# Substitutions in a minibinder against UPF0235 protein EVA20_04915

The binder covers a largely nonpolar surface of UPF0235 protein EVA20_04915, from Actinomycetota, formed by a short helix, a neighbouring strand and proline-containing loops. Every structure and outcome described here is a model-based prediction, and none has been tested by experiment.

Target sequence (possibly one domain of the protein): MVTTAREQRIQRNGFYHDRVPEFTITVRAKPGASRPRIGGAHGEPPELIVAVRETAASGRANAAIETAIATEFGIPPSMVDIRAGHAGRQKTVALYVPDGAAAQATLDRLLASGDD

Starting binder, a 64-residue minibinder: RSFLRNVRRILRRILARGGAGAAADEDRYTAESLLELMENFRPRTARERREYRRYRAGLRRYLA

Predicted complex (target, then binder):
């Protein structure tokens, strides 16, 4: 049975609005990483780990985070918008997507993918 | 709310570039994506309905 993003196991990350095509996620940013990656979960409730080479000091980390997210969700970078936490490691990010269930499935896969 | 504000922001950026340069193909895909997304948006206030119509018209003109 496929459940809606709102109902899926109460993952506590990912919410698709019922009248706007917006999927909101919580991200844990790791700027200045030697090995860039997107995947894995940080904390409780889980935040999606996004590690980028760009440092916070360079001013380029947020754009790199948006691009990494856009790539994994298969959408243009302009459809990814950091809503809160621009200066912090915990960020609230909006994705504009036509299918909330597909977006939730992608998020769930990424959250599960960080362990070796 | 935030969706229509973001549509406005993206549309203004696309129009400023005017379909020129290396970003022209990407801008076209972005405009098409926004029109699709707007079909999933349900405006609820007079302001939202007005902005929706305005931005949809702007995107359509760009793609024409």
């Amino acid at each position: 049975m496929v459940t809606t993003a709102r109902e899926q196991r109460i993952q506590r990350n990912g919410f698709y609005h019922d009248r706007v095509p917006e999927f909101t996620i919580t991200v844990r940013a790791k700027p200045g990483a030697s090995r860039p990656r997107i995947g894995g979960a940080h904390g409780e409730p889980p935040e999606l780990i996004v590690a980028v080479r760009e440092t916070a000091a360079s001013g380029r980390a947020n754009a790199a985070i948006e691009t990494a997210i856009a790539t994994e969700f298969g959408i243009p970078p302009s459809m990814v918008d950091i809503r809160a936490g621009h200066a912090g490691r915990q960020k609230t990010v909006a994705l504009y997507v036509p299918d909330g269930a597909a977006a939730q499935a992608t998020l769930d896969r990424l959250l599960a993918s960080g362990d070796d | 709310r935030s969706f229509l504000r973001n549509v406005r922001r993206i549309l203004r950026r696309i129009l400023a570039r005017g379909g020129a340069g290396a970003a022209a193909d990407e801008d076209r895909y972005t405009a098409e994506s926004l029109l699709e997304l707007m079909e999933n948006f349900r405006p609820r206030t007079a302001r939202e309905r007005r902005e929706y119509r305005r931005y949809r018209a702007g995107l359509r003109r760009y793609l024409a």

Initially, the binder's first two helices lie against target Val20, Pro21, Ser78, Met79 and Tyr96 to Pro98, while the following loop and third helix meet target Arg19. All substitutions are in the binder, and each round modifies the current lead, beginning with the starting design.

## Round 1: Leu37Gln/Glu48Ile

Leu37, in the second helix, rests on target Pro21, Met79, Tyr96, Val97 and Pro98, and Glu48 forms a salt bridge with target Arg19. Predicted binding versus the current lead: weaker.

No reliable pose emerges, and the variant is dropped. A polar amide in a nonpolar patch and the removal of a charge pair are both plausible causes.

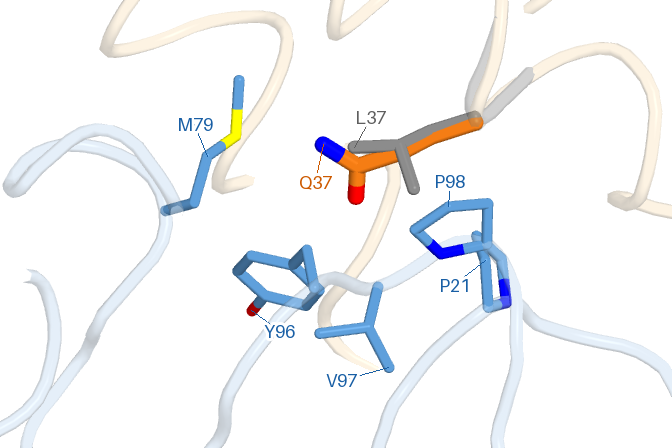
Leu37Gln, overlaid on the earlier pose, with the old side chain in gray, the new one in orange and target Pro21, Met79, Tyr96, Val97 and Pro98 in blue. Only one of the repeated predictions is pictured each time, with dashes for its possible hydrogen bonds; a bond that most other predictions lack is treated as absent in the text.

## Round 2: Ile10Val/Leu34Phe/Asn40Asp

Ile10 touches target Ser78, Leu34 touches target Met79, and Asn40 meets target Pro21 and hydrogen-bonds to the Pro98 backbone. In this model, the substitutions appear to leave the binder worse at binding.

The pose is again uncertain, and the lead is unchanged. Aspartate cannot donate asparagine's hydrogen bond, and phenylalanine may be too bulky, but neither explanation is established.

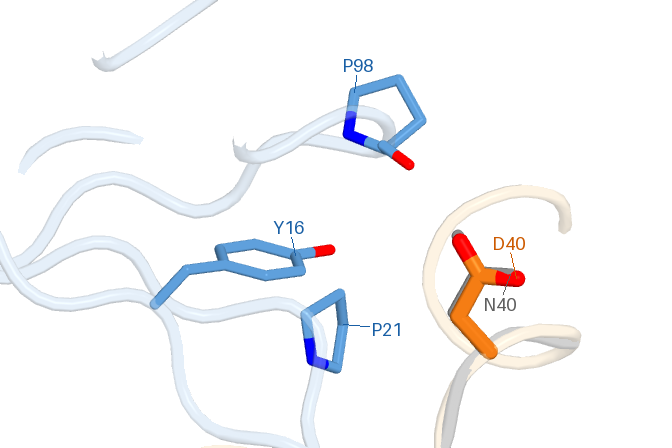
Asn40Asp, overlaid on the earlier pose, with target Tyr16, Pro21 and Pro98.

## Round 3: Tyr29Trp/Ser33His

In the second helix, Tyr29 has no stable target contact, and Ser33 only grazes target Pro76 and Met79. There is reason to expect that this pair makes binding much stronger.

Trp29 covers target Gly74, Ile75 and Pro76. His33 lies against target Ile75, Pro76 and Met79 and hydrogen-bonds to the Tyr96 backbone, while binder Glu26 reaches target Pro77. The larger side chains probably fill unused space, outweighing some contacts lost elsewhere. Both are retained.

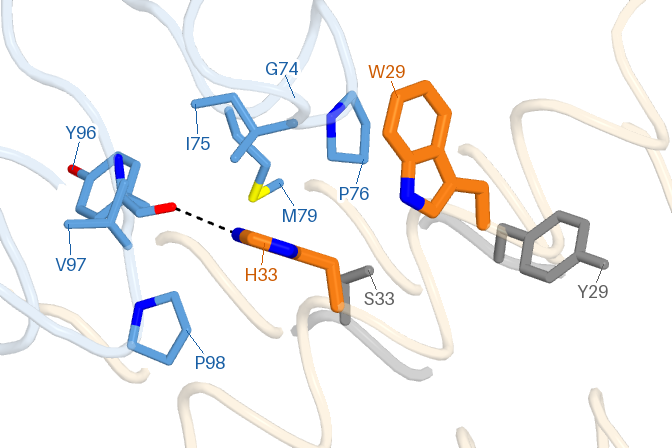
Tyr29Trp/Ser33His with target Gly74 to Pro76, Met79 and Tyr96 to Pro98.

## Round 4: Phe3Tyr/Leu34Ile

Phe3, in the first helix, sits against target Val20 and Pro21, and Leu34 against target Met79. With these substitutions, predicted binding gets worse.

Both new residues keep those contacts, and Tyr3 also touches target Tyr96, although binder Asn40 leaves target Pro98. The contacts offer little explanation, and the pair is discarded.

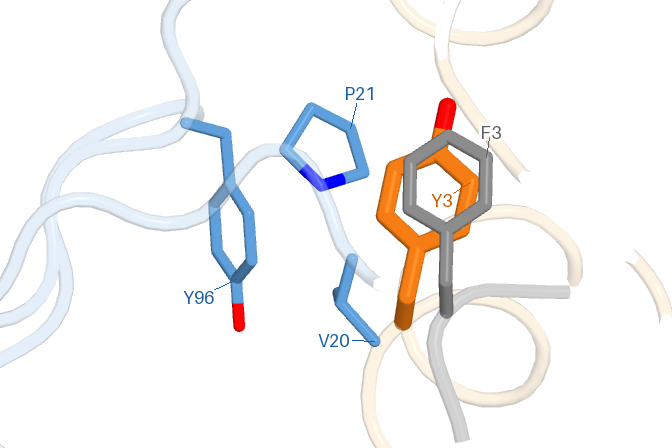
Phe3Tyr with target Val20, Pro21 and Tyr96.

## Round 5: Asn6His/Arg44Pro

Asn6 hydrogen-bonds to target Tyr96, and the loop residue Arg44 lies against the like-charged target Arg19. The variant is expected to bind more avidly than the current lead.

His6 rests on target Tyr96 and hydrogen-bonds to the Ser78 backbone, while Pro44 only brushes target Arg19. Ring packing and relief of repulsion may both help, despite loss of binder Glu48's salt bridge. This becomes the lead.

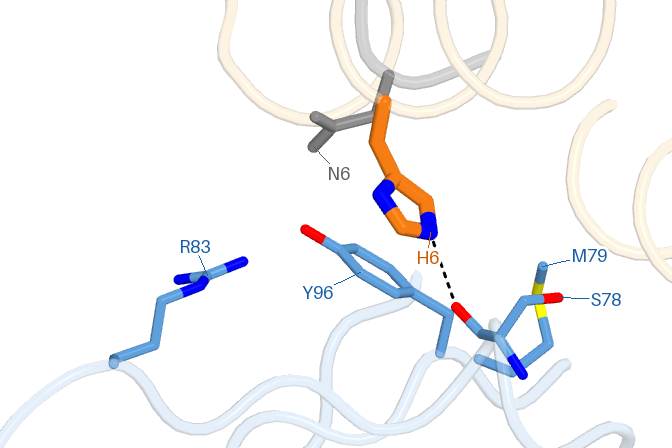
Asn6His with target Ser78, Met79, Arg83 and Tyr96.

## Round 6: His6Ala/Trp29Tyr

His6 links target Ser78 and Tyr96, and Trp29 covers target Gly74 to Pro76. The modeled complex suggests that replacing them loosens binding greatly.

Ala6 still touches target Tyr96 but lacks the hydrogen bond, Tyr29 finds no lasting contact, and binder Glu26 leaves target Pro77. Either smaller side chain could be responsible, and neither is kept.

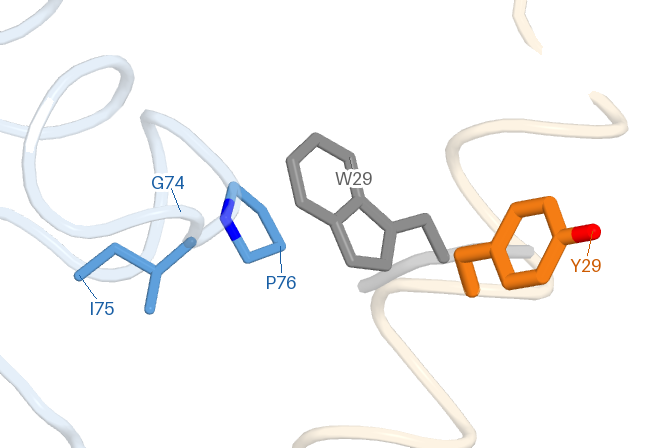
Trp29Tyr with target Gly74, Ile75 and Pro76.

## Round 7: Phe3Gln/Glu26Leu/His33Tyr

Phe3 contacts target Val20, Pro21 and Tyr96, Glu26 meets target Pro77, and His33 spans target Ile75, Pro76, Met79 and the Tyr96 backbone. Predicted binding versus the current lead: far weaker.

Tyr33 reproduces histidine's contacts, but Leu26 hardly reaches target Pro77. Gln3 hydrogen-bonds to the target's Val20 backbone and loses Pro21. That bond may be poor compensation for an aromatic ring on a nonpolar surface. The lead stands.

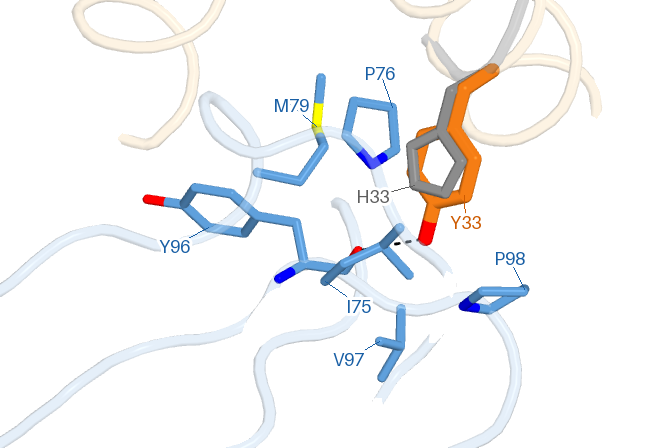
His33Tyr, with the old binder overlaid on the new pose, beside target Ile75, Pro76, Met79 and Tyr96 to Pro98.

## Round 8: Glu26Phe/Thr30Trp

Glu26 and Thr30, a helical turn apart, touch target Pro77 and Pro76, respectively. In this model, the substitutions appear to leave the binder much worse at binding.

The variant cannot be placed with confidence and is dropped. Two large rings may overcrowd the start of the target's helix.

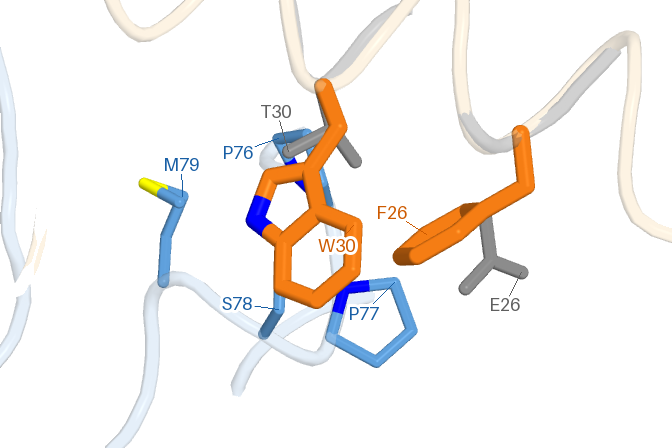
Glu26Phe/Thr30Trp, overlaid on the earlier pose, with target Pro76 to Met79.

## Round 9: Arg1Met/Ser2Pro/Tyr52Val

Arg1 and Tyr52 make no persistent target contact, and Ser2 skims target Glu22 and Tyr96. There is reason to expect that this combination makes binding stronger.

Met1 brushes target Val20, Pro2 meets target Arg83, and binder His6 gains target Asp81. Val52 stays off the interface. Proline suits the start of a helix and may steady this end of the binder. All three are carried forward.

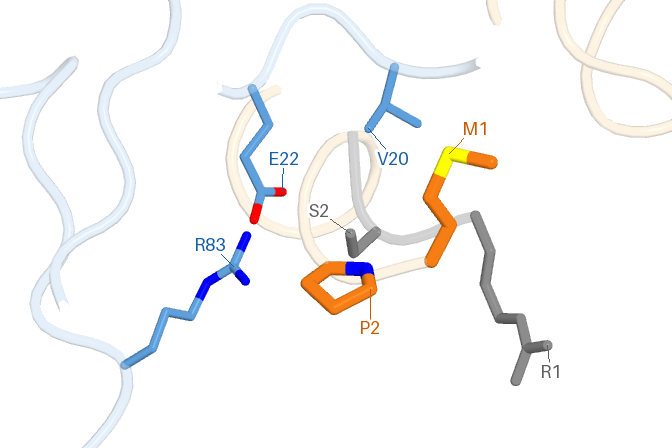
Arg1Met/Ser2Pro with target Val20, Glu22 and Arg83.

## Round 10: Arg13Asn/Thr30Gln

Arg13 has no steady partner on the target, while Thr30 rests on target Pro76. Here, predicted binding gets worse.

Asn13 likewise makes no lasting contact. Gln30 keeps target Pro76 and hydrogen-bonds to Ser78, but binder Glu26 loses target Pro77. The new bond may come at the cost of nearby packing. The lead is unchanged.

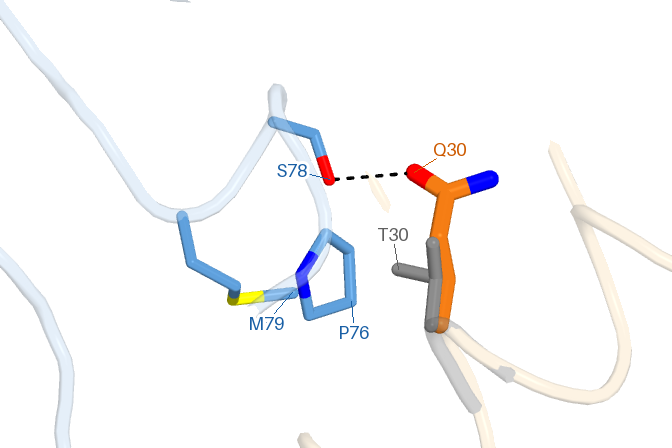
Thr30Gln with target Pro76, Ser78 and Met79.

## Round 11: Glu26Asp/Leu34Met

Glu26 touches target Pro77, and Leu34 touches target Met79. The variant is expected to bind less avidly than the current lead.

Met34 keeps its partner, but the shorter Asp26 meets target Pro76 instead, and the pose shifts. Binder Trp29 trades target Gly74 and Ile75 for Met79 and Pro98, and binder Phe3 loses target Pro21. A new salt bridge from binder Arg9 to target Asp81 apparently fails to compensate, and the pair is rejected.

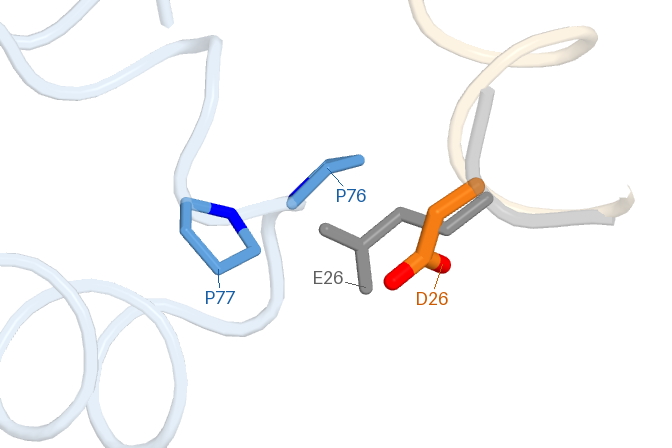
Glu26Asp, with the old binder overlaid on the new pose, beside target Pro76 and Pro77.

## Round 12: Ile10Val/Glu36Ala

Ile10 now lies against target Ser78 and Met79, and Glu36 against target Pro98. The modeled complex suggests that this pair leaves binding about the same.

Val10 preserves both contacts, Ala36 loses its partner, and binder His6 gains a hydrogen bond to target Asp81. The Glu36 contact seems dispensable, but the variant is not adopted.

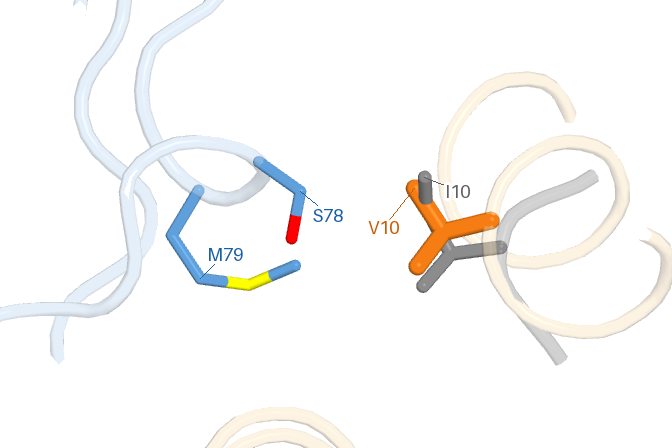
Ile10Val with target Ser78 and Met79.

## Round 13: Ile10Val/Asn40Val

Ile10 touches target Ser78 and Met79, while Asn40 no longer has a stable contact. Predicted binding versus the current lead: stronger.

Val10 again preserves its contacts. Val40 settles against target Pro21 and Pro98, and binder Arg42 regains a backbone-to-backbone hydrogen bond with target Arg19. Given round 12, a nonpolar side chain between the prolines is the likelier cause, although it is never tried alone. Both valines are retained.

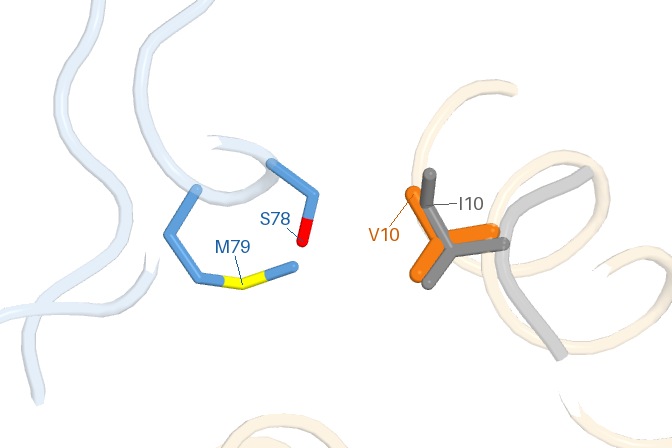
Ile10Val with target Ser78 and Met79.

## Round 14: Thr30Asp/His33Arg

Thr30 rests on target Pro76, and His33 combines nonpolar contacts with its hydrogen bond to the target's Tyr96 backbone. In this model, the substitutions appear to leave the binder worse at binding.

Asp30 exchanges target Pro76 for a hydrogen bond to Ser78. Arg33 loses target Ile75 and the backbone bond, and neighbouring contacts also lapse. Charged groups probably suit this nonpolar region poorly. Neither is kept.

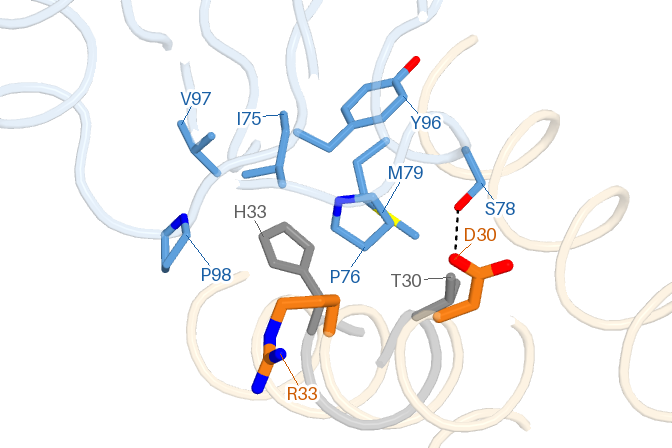
Thr30Asp/His33Arg with target Ile75, Pro76, Ser78, Met79 and Tyr96 to Pro98.

## Round 15: Leu34Met/Arg42Glu

Leu34 touches target Met79, and Arg42 lies against target Arg19, their backbones hydrogen-bonded. There is reason to expect that this pair makes binding neither appreciably stronger nor weaker.

These contacts survive the charge reversal, suggesting that position 42 acts mainly through its backbone. Methionine's apparent tolerance here also casts suspicion on Asp26 in round 11. The lead stands.

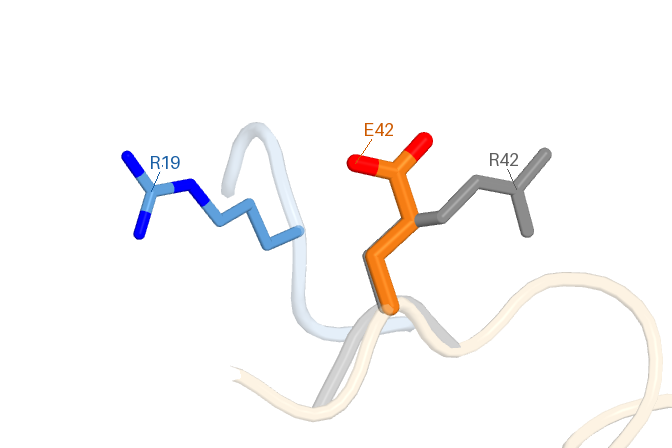
Arg42Glu with target Arg19.

## Round 16: Phe3Gln/Val10Glu/Arg42Lys

Phe3 contacts target Val20, Pro21 and Tyr96, Val10 meets target Ser78 and Met79, and Arg42 holds target Arg19. With these substitutions, predicted binding gets far worse.

Gln3 again loses target Pro21, Glu10 brings a charge against target Met79, and Lys42 lacks the backbone bond. Binder Pro2 also leaves target Arg83. Polar groups at two nonpolar sites are a plausible cause, and the variant is discarded.

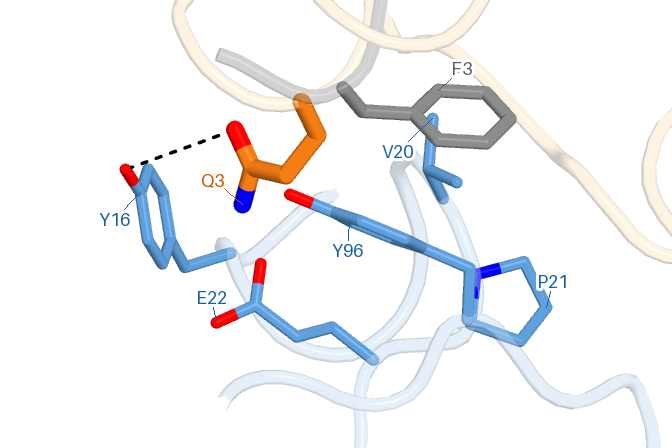
Phe3Gln with target Tyr16, Val20, Pro21, Glu22 and Tyr96.

## Round 17: Ala22Pro/Pro44Ala

Both positions lie in binder loops, where Ala22 has no stable target contact and Pro44 only grazes target Arg19. The variant is expected to bind more avidly than the current lead.

Ala44 sits against target Arg19, and binder Glu48 recovers its salt bridge to that residue. Alanine may relax its loop, while Pro22, still off the interface, may stiffen the other. Both are retained.

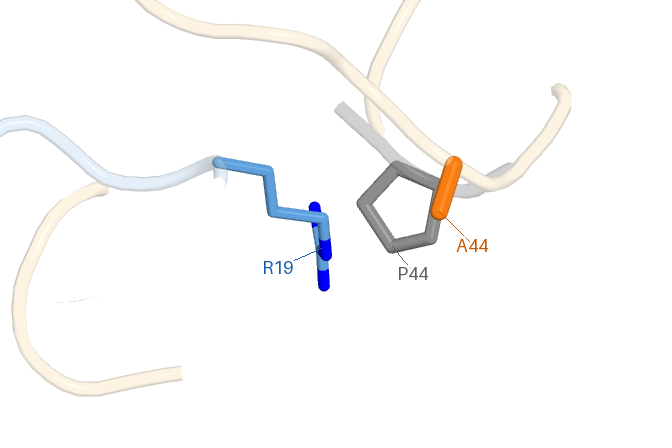
Pro44Ala with target Arg19.

## The final design

The round 17 design is the best overall. It has a confidently modeled interface and is predicted to bind far better than the starting design.

Final sequence: MPFLRHVRRVLRRILARGGAGPAADEDRWTAEHLLELMEVFRPATARERREVRRYRAGLRRYLA

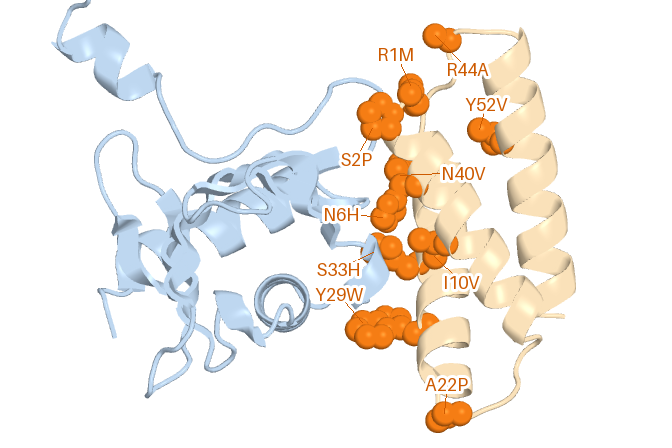
The final complex, with the target in pale blue, the binder in pale orange and side chains that differ from the start as orange spheres.

## What the target wants from a binder

Because substitutions came in groups, individual preferences are inferences. The predictions favor nonpolar cover for the target's Val20, Pro21, Tyr96 and Pro98, supplied by binder Phe3, Leu37, Val40 and Phe41. Beside target Met79, they favor aliphatic side chains at binder positions 10 and 34.

They also favor a broad ring, Trp29, over target Gly74 to Pro76, and histidines at binder positions 6 and 33 that both pack and hydrogen-bond to the target's backbone. Target Arg19 is best met by the backbone of binder residue 42, a small neutral residue at 44 and an acid at 48.

The predictions argue against polar replacements at binder positions 3, 10 and 37, paired bulky rings at 26 and 30, and new hydrogen bonds that come at the expense of packing. Binder Glu26 and Thr30 are best preserved, since every variant altering either is predicted to bind worse.